# Recognition of a bacterial DNA-binding protein by an antibody Fv

The target was a DNA-binding protein from Pseudomonadota, possibly a single domain of it: MQATEHSAETRRAVPEPQQFPPLESVTRPTVDTAAAAYYLNRKPQTCRAWACLENGPLRPIRISGRLAWPVSELRRVLGVA

The starting binder was an antibody Fv: VH: EVQLLESGGGLVQPGGSLRLSCAASGFTLDDAIMSWVRQAPGKGLEWVSAINGFVDSTYYADSVKGRFTISRDNSKNTLYLQMNSLRAEDTAVYYCAKNTARGVYWGQGTLVTVSS VL: DIQMTQSPSSLSASVGDRVTITCRASQSVSSYLNWYQQKPGKAPKLLIYAASTLQSGVPSRFSGSGSGTDFTLTISSLQPEDFATYYCQQFLLLWPITFGQGTKVEIK

Structure prediction before any mutation:
């Protein structure tokens, strides 16, 4: 009985595909703006504004003209080693 | 362009309460790590409390834990320090501070005097 | 926590002298170290960040050096307006950030 509502049971909520590994497993020295924004739970535009205004919690570097966000800085801001 | 303006300091009796405010401009408060730092007359700088919006956590020095509460109101872009059970040793100038990649940006400070 | 120890606690020097202040961290802070100047009745003012980078608008007579645990602030030719207390501050750990005890510089 009660299965009739049913339906309630099994709306297929497909989890958003994981596009970024856990920060503690990242071995590269830097990540791009999309990844940095993901780890900080912020929009990429917020991170780009920090790069432009130089007023944010961490500072990116430029590699070949593109912003690169040091993993050590992300870990420092997030309070993880 | 970052500006921090503290208010709410004053004279209060031991055991009393006071709420400090820090109005922030030039940045979004919840996109920052914010601290309160105090300086007793003639003494050095002492960290009091921090709030980290990236992990939704608050932190306190042992000397104030259980008595002080840091909070923020993002709609007003304002940081608060609720200070309860004040003691004479809490007498200090209290600075609002923004932690950045370039260290700490400071407000002007607000004086809290705890005296009979 | 990371303790910061400054030396000396105070000094007295003449206009034009070279002044050196040291700061030692209880563990490595890499280059996450700032220097501040504080005049009576004022908030601290950032002079040097990231151990050696001069803040905009700060006179070039100020310089910083060091990495890891040992850091130095130098004023190459002391001026009358440099009378102040100077603090080092680590920002590798953010709760707490920690400060040296301060160095008071007095002009003879």
């Amino acid at each position: 009985m009660q299965a009739t509502e049913h339906s309630a049971e099994t709306r297929r909520a497909v989890p958003e595909p994981q596009q970024f590994p856990p920060l503690e497993s990242v071995t590269r020295p830097t990540v791009d703006t999309a990844a940095a924004a993901y780890y900080l739970n912020r929009k990429p535009q917020t991170c780009r504004a920090w790069a432009c205004l130089e007023n944010g919690p961490l500072r990116p570097i430029r590699i070949s003209g593109r912003l690169a966000w040091p993993v050590s800085e992300l870990r420092r801001v997030l309070g993880v080693a | 362009e970052v500006q921090l303006l503290e208010s709410g300091g004053g004279l209060v009796q031991p055991g009393g309460s006071l709420r400090l405010s820090c109005a922030a401009s030039g940045f979004t408060l919840d996109d920052a790590i914010m601290s309160w730092v105090r300086q007793a007359p003639g003494k050095g700088l002492e960290w009091v409390s921090a709030i980290n919006g990236f992990v939704d956590s608050t932190y306190y020095a042992d000397s104030v834990k259980g008595r002080f509460t840091i909070s923020r109101d993002n709609s007003k872009n304002t940081l608060y320090l609720q200070m309860n059970s004040l003691r004479a040793e809490d007498t200090a100038v209290y600075y609002c501070a923004k932690n950045t990649a370039r260290g700490v940006y400071w407000g002007q400070g607000t004086l809290v005097t705890v005296s009979s | 926590d990371i303790q910061m120890t400054q030396s000396p606690s105070s000094l007295s020097a003449s206009v034009g002298d070279r002044v050196t202040i040291t700061c030692r961290a209880s563990q490595s802070v890499s280059s996450y170290l700032n220097w501040y100047q504080q005049k009576p009745g004022k908030a601290p003012k950032l002079l040097i960040y990231a151990a050696s980078t001069l803040q905009s608008g700060v006179p070039s007579r100020f310089s910083g050096s060091g990495s890891g645990t040992d850091f130095t602030l130098t004023i190459s030719s002391l001026q009358p307006e440099d009378f102040a207390t100077y603090y080092c501050q680590q920002f590798l750990l953010l709760w707490p950030i920690t400060f040296g005890q301060g160095t008071k510089v007095e002009i003879k």

The target site comprised helical residues Leu40, Thr46, Trp50, Glu73 and Arg76 to Leu78, and loop residues Arg42, Glu54 to Arg59 and Gly79. Antibody residues are labelled heavy-chain or light-chain and numbered sequentially along each chain. All structures and outcomes were computed, and none was measured in an assay. Each variant was compared with the template, the best design up to that point.

## 1. Heavy-chain p.Asp30Pro and p.Phe54Leu, light-chain p.Tyr32His

Heavy-chain Asp30 made a backbone hydrogen bond to target Arg42, while heavy-chain Phe54 lay against target Leu40, Arg42, Trp50, Pro57 and Val77. Light-chain Tyr32 hydrogen-bonded to target Glu73 and rested against it and Arg76. With these three edits, predicted binding went down.

Both hydrogen bonds survived, but the leucine reached only Pro57 and the histidine lost the tyrosine's packing. Smaller side chains probably covered less of the target, although no single edit could be blamed. The template was kept.

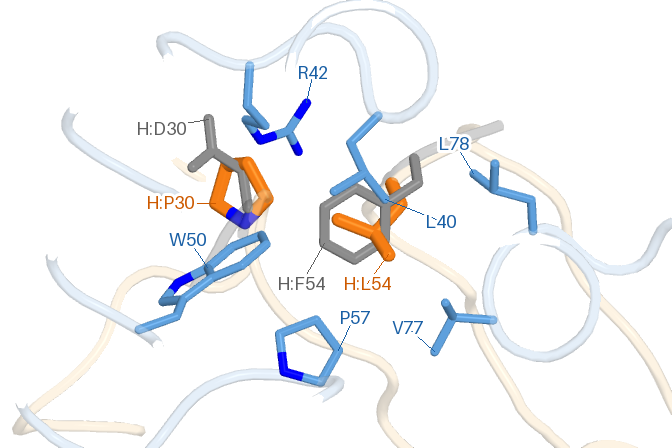
Heavy-chain p.Phe54Leu and p.Asp30Pro near target Arg42, Trp50 and Pro57, with old side chains gray, new ones orange and target residues blue. Dashes in these pictures mark polar contacts in a single prediction; only those that persist from model to model count as bonds in the text.

## 2. Light-chain p.Phe91Asp

Light-chain Phe91, in CDR-L3, hydrogen-bonded to target Arg76 through its backbone. The predicted outcome for engagement of the target was essentially no change.

Aspartate kept that bond and added a salt bridge, and light-chain Leu93 also met Arg76. However, heavy-chain Ile33 left target Val77 and light-chain Trp95 left target Gly79, perhaps cancelling the gains. The edit was not adopted.

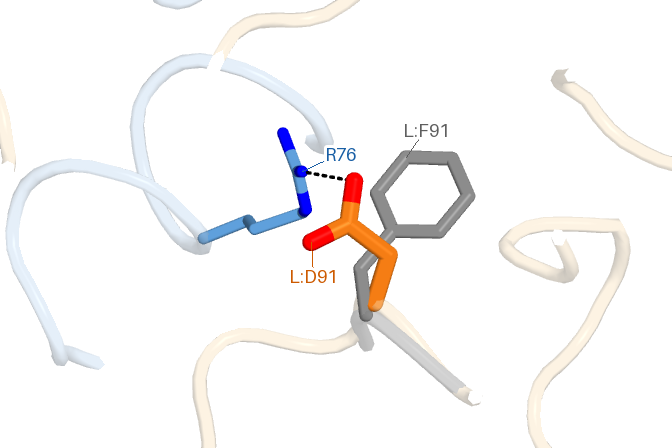
Light-chain p.Phe91Asp beside target Arg76.

## 3. Heavy-chain p.Gly53Ser

Heavy-chain Gly53, in CDR-H2, made a backbone hydrogen bond to target Arg42. Once serine replaced it, the binder was expected to grip the target more tightly than the template did.

The same bond remained, so the contacts did not explain the gain. Glycine is unusually flexible, and a small side chain may have steadied the loop. This variant became the template.

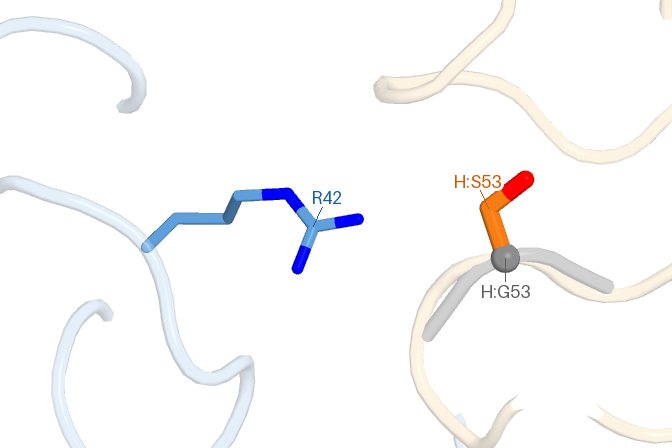
Heavy-chain p.Gly53Ser beside target Arg42.

## 4. Heavy-chain p.Val55Ala and p.Ala101Val, light-chain p.Tyr49Val

Heavy-chain Val55 touched target Leu78. Heavy-chain Ala101 shared a backbone hydrogen bond with target Gly56 and nestled against Leu58 and Arg59, the latter also grazed by light-chain Tyr49. Owing to these edits, the modelled complex weakened greatly.

No reliable binding arrangement emerged. A branched valine might have crowded the target loop, or trimming the other side chains might have removed support; the effects could not be separated. The template stood.

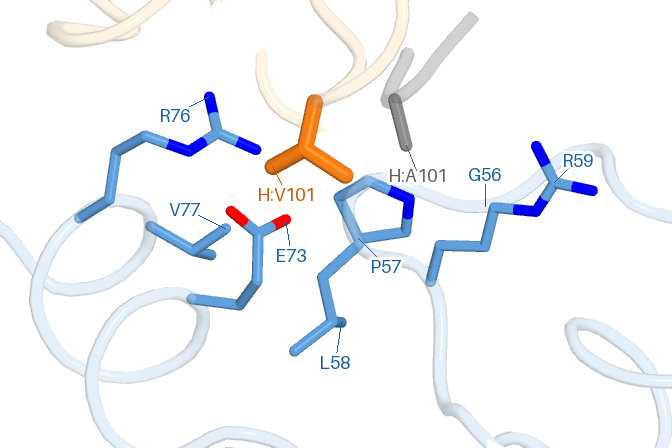
Heavy-chain p.Ala101Val, laid onto the earlier design's pose, near target Gly56, Leu58 and Arg59.

## 5. Light-chain p.Leu93Ser

Light-chain Leu93, in CDR-L3, had no persistent contact with the target. Predicted binding moved in neither direction.

Serine likewise made no lasting contact, which probably explained why exchanging a hydrophobic side chain for a polar one mattered so little. Leucine was retained.

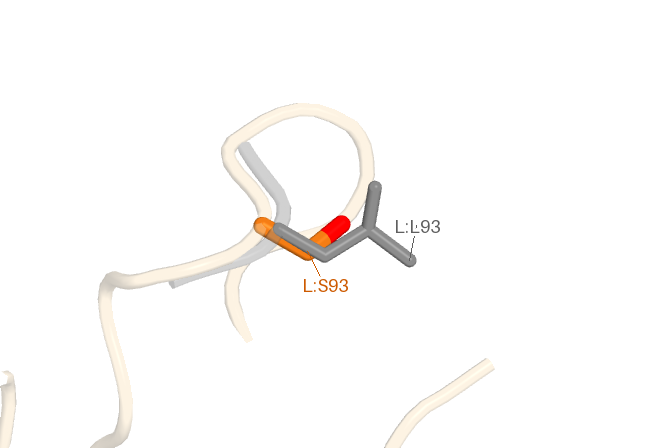
Light-chain p.Leu93Ser, with no target residue close enough to be drawn.

## 6. Heavy-chain p.Phe54Asn

The ring of heavy-chain Phe54, in CDR-H2, lay against target Leu40, Arg42, Trp50, Pro57 and Val77. With asparagine in its place, predicted binding fell sharply.

The complex could no longer be modelled with confidence. A short polar amide is a poor match for this largely hydrophobic patch, and this single edit suggested that the ring anchored the interface. Phenylalanine stayed.

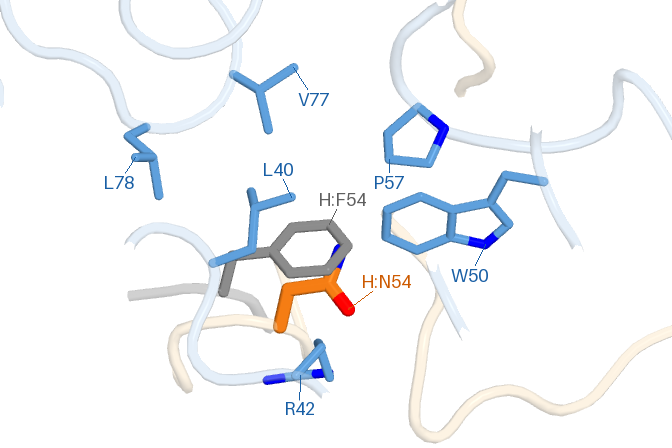
Heavy-chain p.Phe54Asn, laid onto the earlier design's pose, among target Leu40, Arg42, Trp50, Pro57 and Val77.

## 7. Heavy-chain p.Ala101Gly

Heavy-chain Ala101, in CDR-H3, bonded backbone to backbone with target Gly56 and touched Leu58 and Arg59. The computed result for target engagement was an improvement.

Glycine preserved the Gly56 bond and added a backbone hydrogen bond to Arg59, against which light-chain Tyr49 now settled. Heavy-chain Asp30 lost a salt bridge to target Arg42. Removing the methyl group plausibly let CDR-H3 fit the target loop more closely. The edit was carried forward.

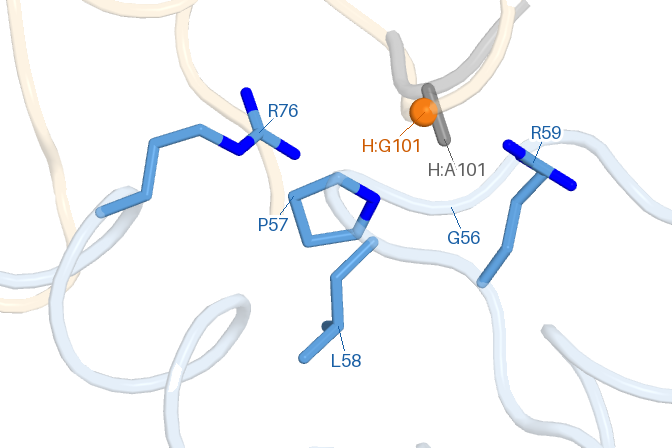
Heavy-chain p.Ala101Gly near target Gly56, Leu58 and Arg59.

## 8. Heavy-chain p.Asn99Thr, light-chain p.Phe91Asp and p.Pro96Val

Heavy-chain Asn99 brushed target Pro57. Light-chain Phe91 leaned on target Arg76 and bonded to it through the backbone, while light-chain Pro96 had no regular target contact. With all three replaced, the binder was predicted to hold the target more firmly.

Threonine and valine remained peripheral, while aspartate kept the backbone bond and formed a salt bridge to Arg76. Light-chain Leu92 gained a backbone hydrogen bond to Arg76, and light-chain Leu94 met Arg76 and Val77. Removing proline may have let CDR-L3 resettle, but credit belonged to the set, since p.Phe91Asp alone had been neutral in an earlier template. All three edits were adopted.

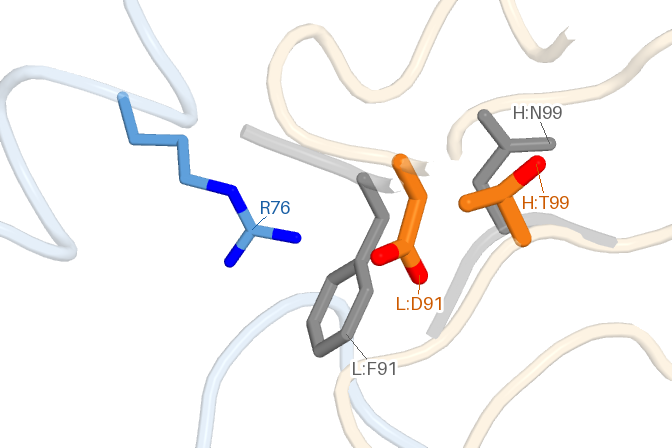
Light-chain p.Phe91Asp and heavy-chain p.Asn99Thr, shown with target Arg76.

## 9. Heavy-chain p.Ser53Ala

Heavy-chain Ser53 held target Arg42 by a backbone hydrogen bond. After this edit, the modelled complex stayed about as strong as before.

Alanine made the same bond, so the hydroxyl appeared dispensable. This fitted the idea that either small side chain restrained the loop better than glycine. Serine remained in the template.

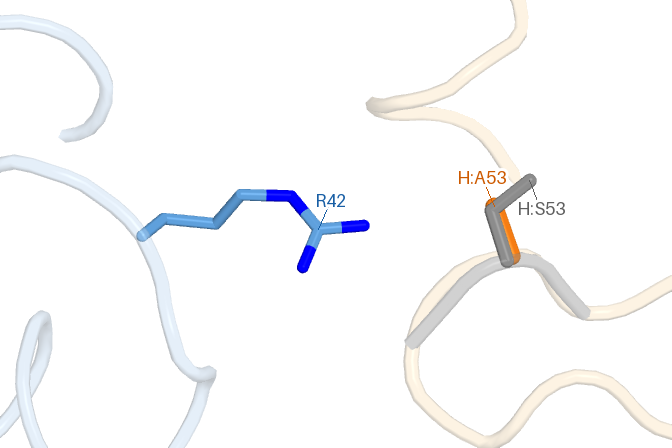
Heavy-chain p.Ser53Ala beside target Arg42.

## 10. Light-chain p.Leu94Gly

Light-chain Leu94, in CDR-L3, rested on target Arg76 and Val77. The direction of predicted binding was downward.

Glycine only skimmed Arg76, and heavy-chain Asp31 lost touch with target Thr46. The likely cost was lost nonpolar surface, possibly compounded by a looser loop. The edit was discarded.

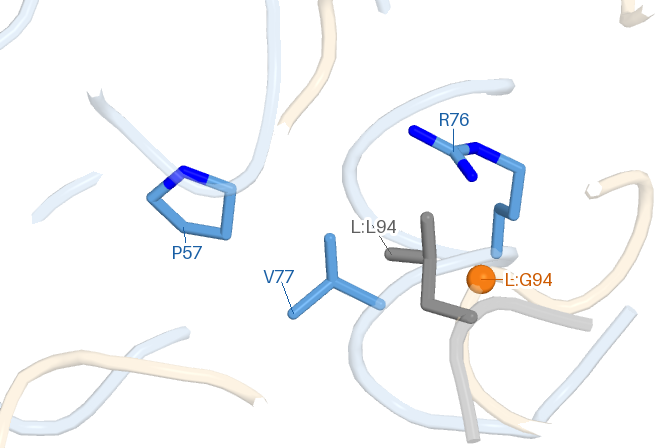
Light-chain p.Leu94Gly near target Arg76 and Val77.

## 11. Light-chain p.Leu94Pro

The same light-chain leucine, covering target Arg76 and Val77, was exchanged for proline. Predicted binding was roughly flat.

Proline gave up Val77 but still lay against Arg76. Unlike glycine, it offered a nonpolar ring and a constrained backbone, which apparently sufficed. The template kept leucine.

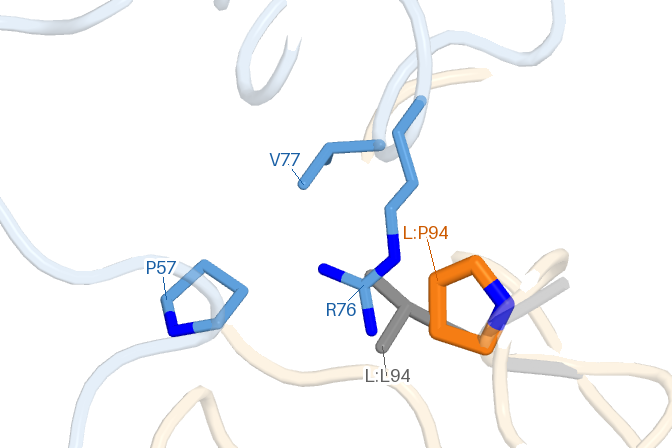
Light-chain p.Leu94Pro near target Arg76 and Val77.

## 12. Heavy-chain p.Thr100Asp

Heavy-chain Thr100, in CDR-H3, sat against target Asn55. The edit brought no clear change in computed engagement.

Aspartate instead contacted target Arg59 and formed a salt bridge, while heavy-chain Val2, Gly26 and Phe27 picked up Asn55. Heavy-chain Asp31 left target Thr46, and the backbone bonds from heavy-chain Ser53 and Gly101 to target Arg42 and Gly56, respectively, disappeared. The interface seemed to have traded one set of contacts for another, and the edit was not retained.

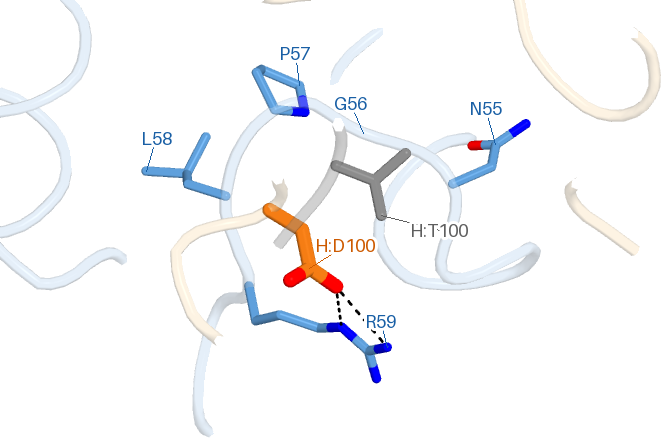
Heavy-chain p.Thr100Asp near target Asn55, Gly56 and Arg59.

## 13. Light-chain p.Trp95Asn

Light-chain Trp95, in CDR-L3, covered target Val77 and Gly79. With asparagine there, the binder was expected to grip about as tightly as the template.

Asparagine scarcely reached Gly79, and light-chain Leu92 lost its backbone bond to target Arg76. These losses did not explain the tolerance, but the large ring apparently contributed little overall. The template was unchanged.

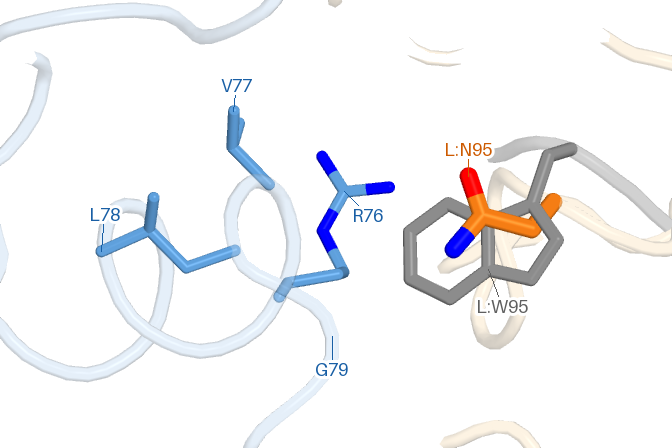
Light-chain p.Trp95Asn near target Arg76, Val77 and Gly79.

## 14. Light-chain p.Tyr49Asp

Light-chain Tyr49, a framework residue, lay against target Arg59. With this edit, the modelled complex weakened.

Aspartate formed a salt bridge to Arg59, but heavy-chain Gly101 lost its backbone bond to that residue. Heavy-chain Arg102 stopped packing against target Glu54 and came near the similarly charged Arg59. The aromatic ring had probably held the target arginine in a useful position, so the new ion pair was a poor exchange. Tyrosine was kept.

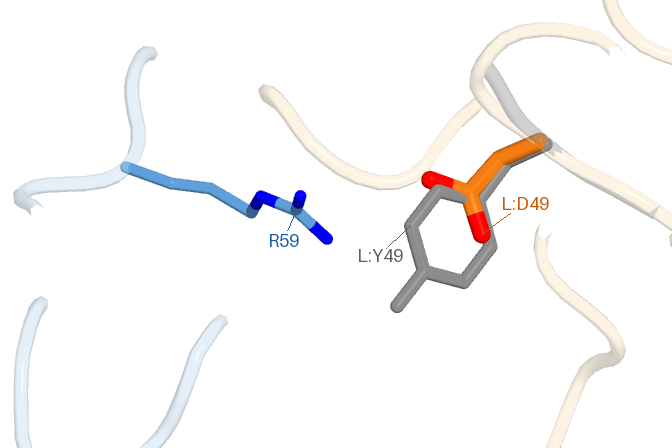
Light-chain p.Tyr49Asp beside target Arg59.

## 15. Heavy-chain p.Lys98Ser

Heavy-chain Lys98, in CDR-H3, hydrogen-bonded to the backbone of target Asn55. Predicted binding shifted downward.

Serine made no consistent target contact, probably because it was too short to span the gap. A new contact between heavy-chain Asp31 and target Trp50 did not compensate. Lysine was retained.

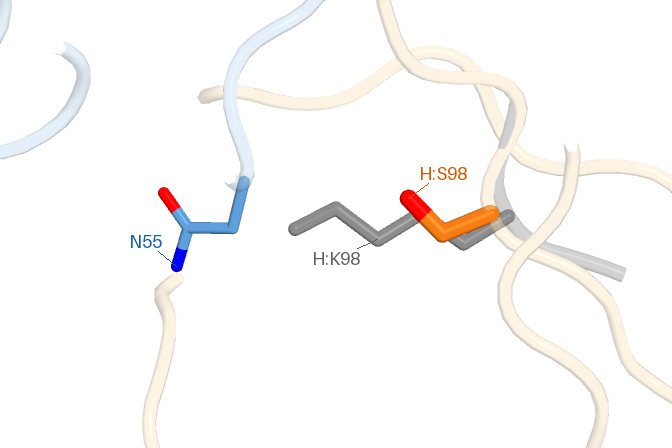
Heavy-chain p.Lys98Ser near target Asn55.

## The resulting design

Variant 8 was the best overall, with a confidently modelled interface and far better predicted binding than the starting Fv. It carried heavy-chain p.Gly53Ser, p.Asn99Thr and p.Ala101Gly, and light-chain p.Phe91Asp and p.Pro96Val.

Its sequence was: VH: EVQLLESGGGLVQPGGSLRLSCAASGFTLDDAIMSWVRQAPGKGLEWVSAINSFVDSTYYADSVKGRFTISRDNSKNTLYLQMNSLRAEDTAVYYCAKTTGRGVYWGQGTLVTVSS VL: DIQMTQSPSSLSASVGDRVTITCRASQSVSSYLNWYQQKPGKAPKLLIYAASTLQSGVPSRFSGSGSGTDFTLTISSLQPEDFATYYCQQDLLLWVITFGQGTKVEIK

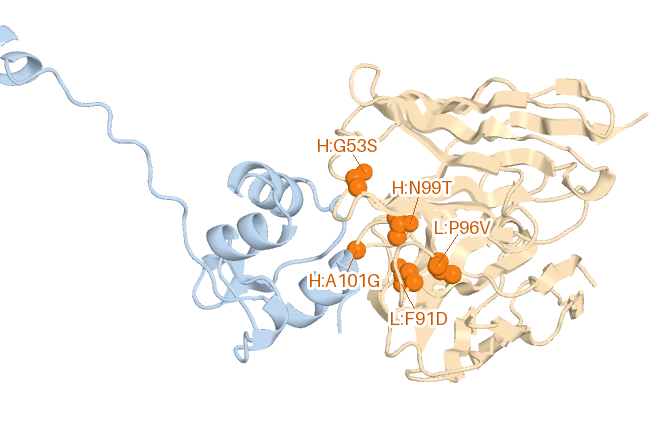
The whole final complex, with the target pale blue, the binder pale orange and side chains differing from the start as orange spheres.

## What the target asked of a binder

The predictions favored phenylalanine at heavy-chain 54, against the hydrophobic patch around target Trp50, with a small serine or alanine at heavy-chain 53. Along the target's Glu54 to Arg59 loop, they favored a long hydrogen-bond donor, lysine, at heavy-chain 98, glycine at heavy-chain 101 and aromatic tyrosine at light-chain 49. Target Arg76 was best served by nonpolar leucine or proline at light-chain 94 and by light-chain Asp91 in company with light-chain Val96 and heavy-chain Thr99. Light-chain 93 and 95 tolerated polar replacements.

The predictions argued against a small polar residue at heavy-chain 54, shortening heavy-chain 98, and glycine at heavy-chain 53 or light-chain 94. They also discouraged adding acids merely to pair with target arginines: each such edit made alone formed its salt bridge but lost other contacts, and none improved predicted binding.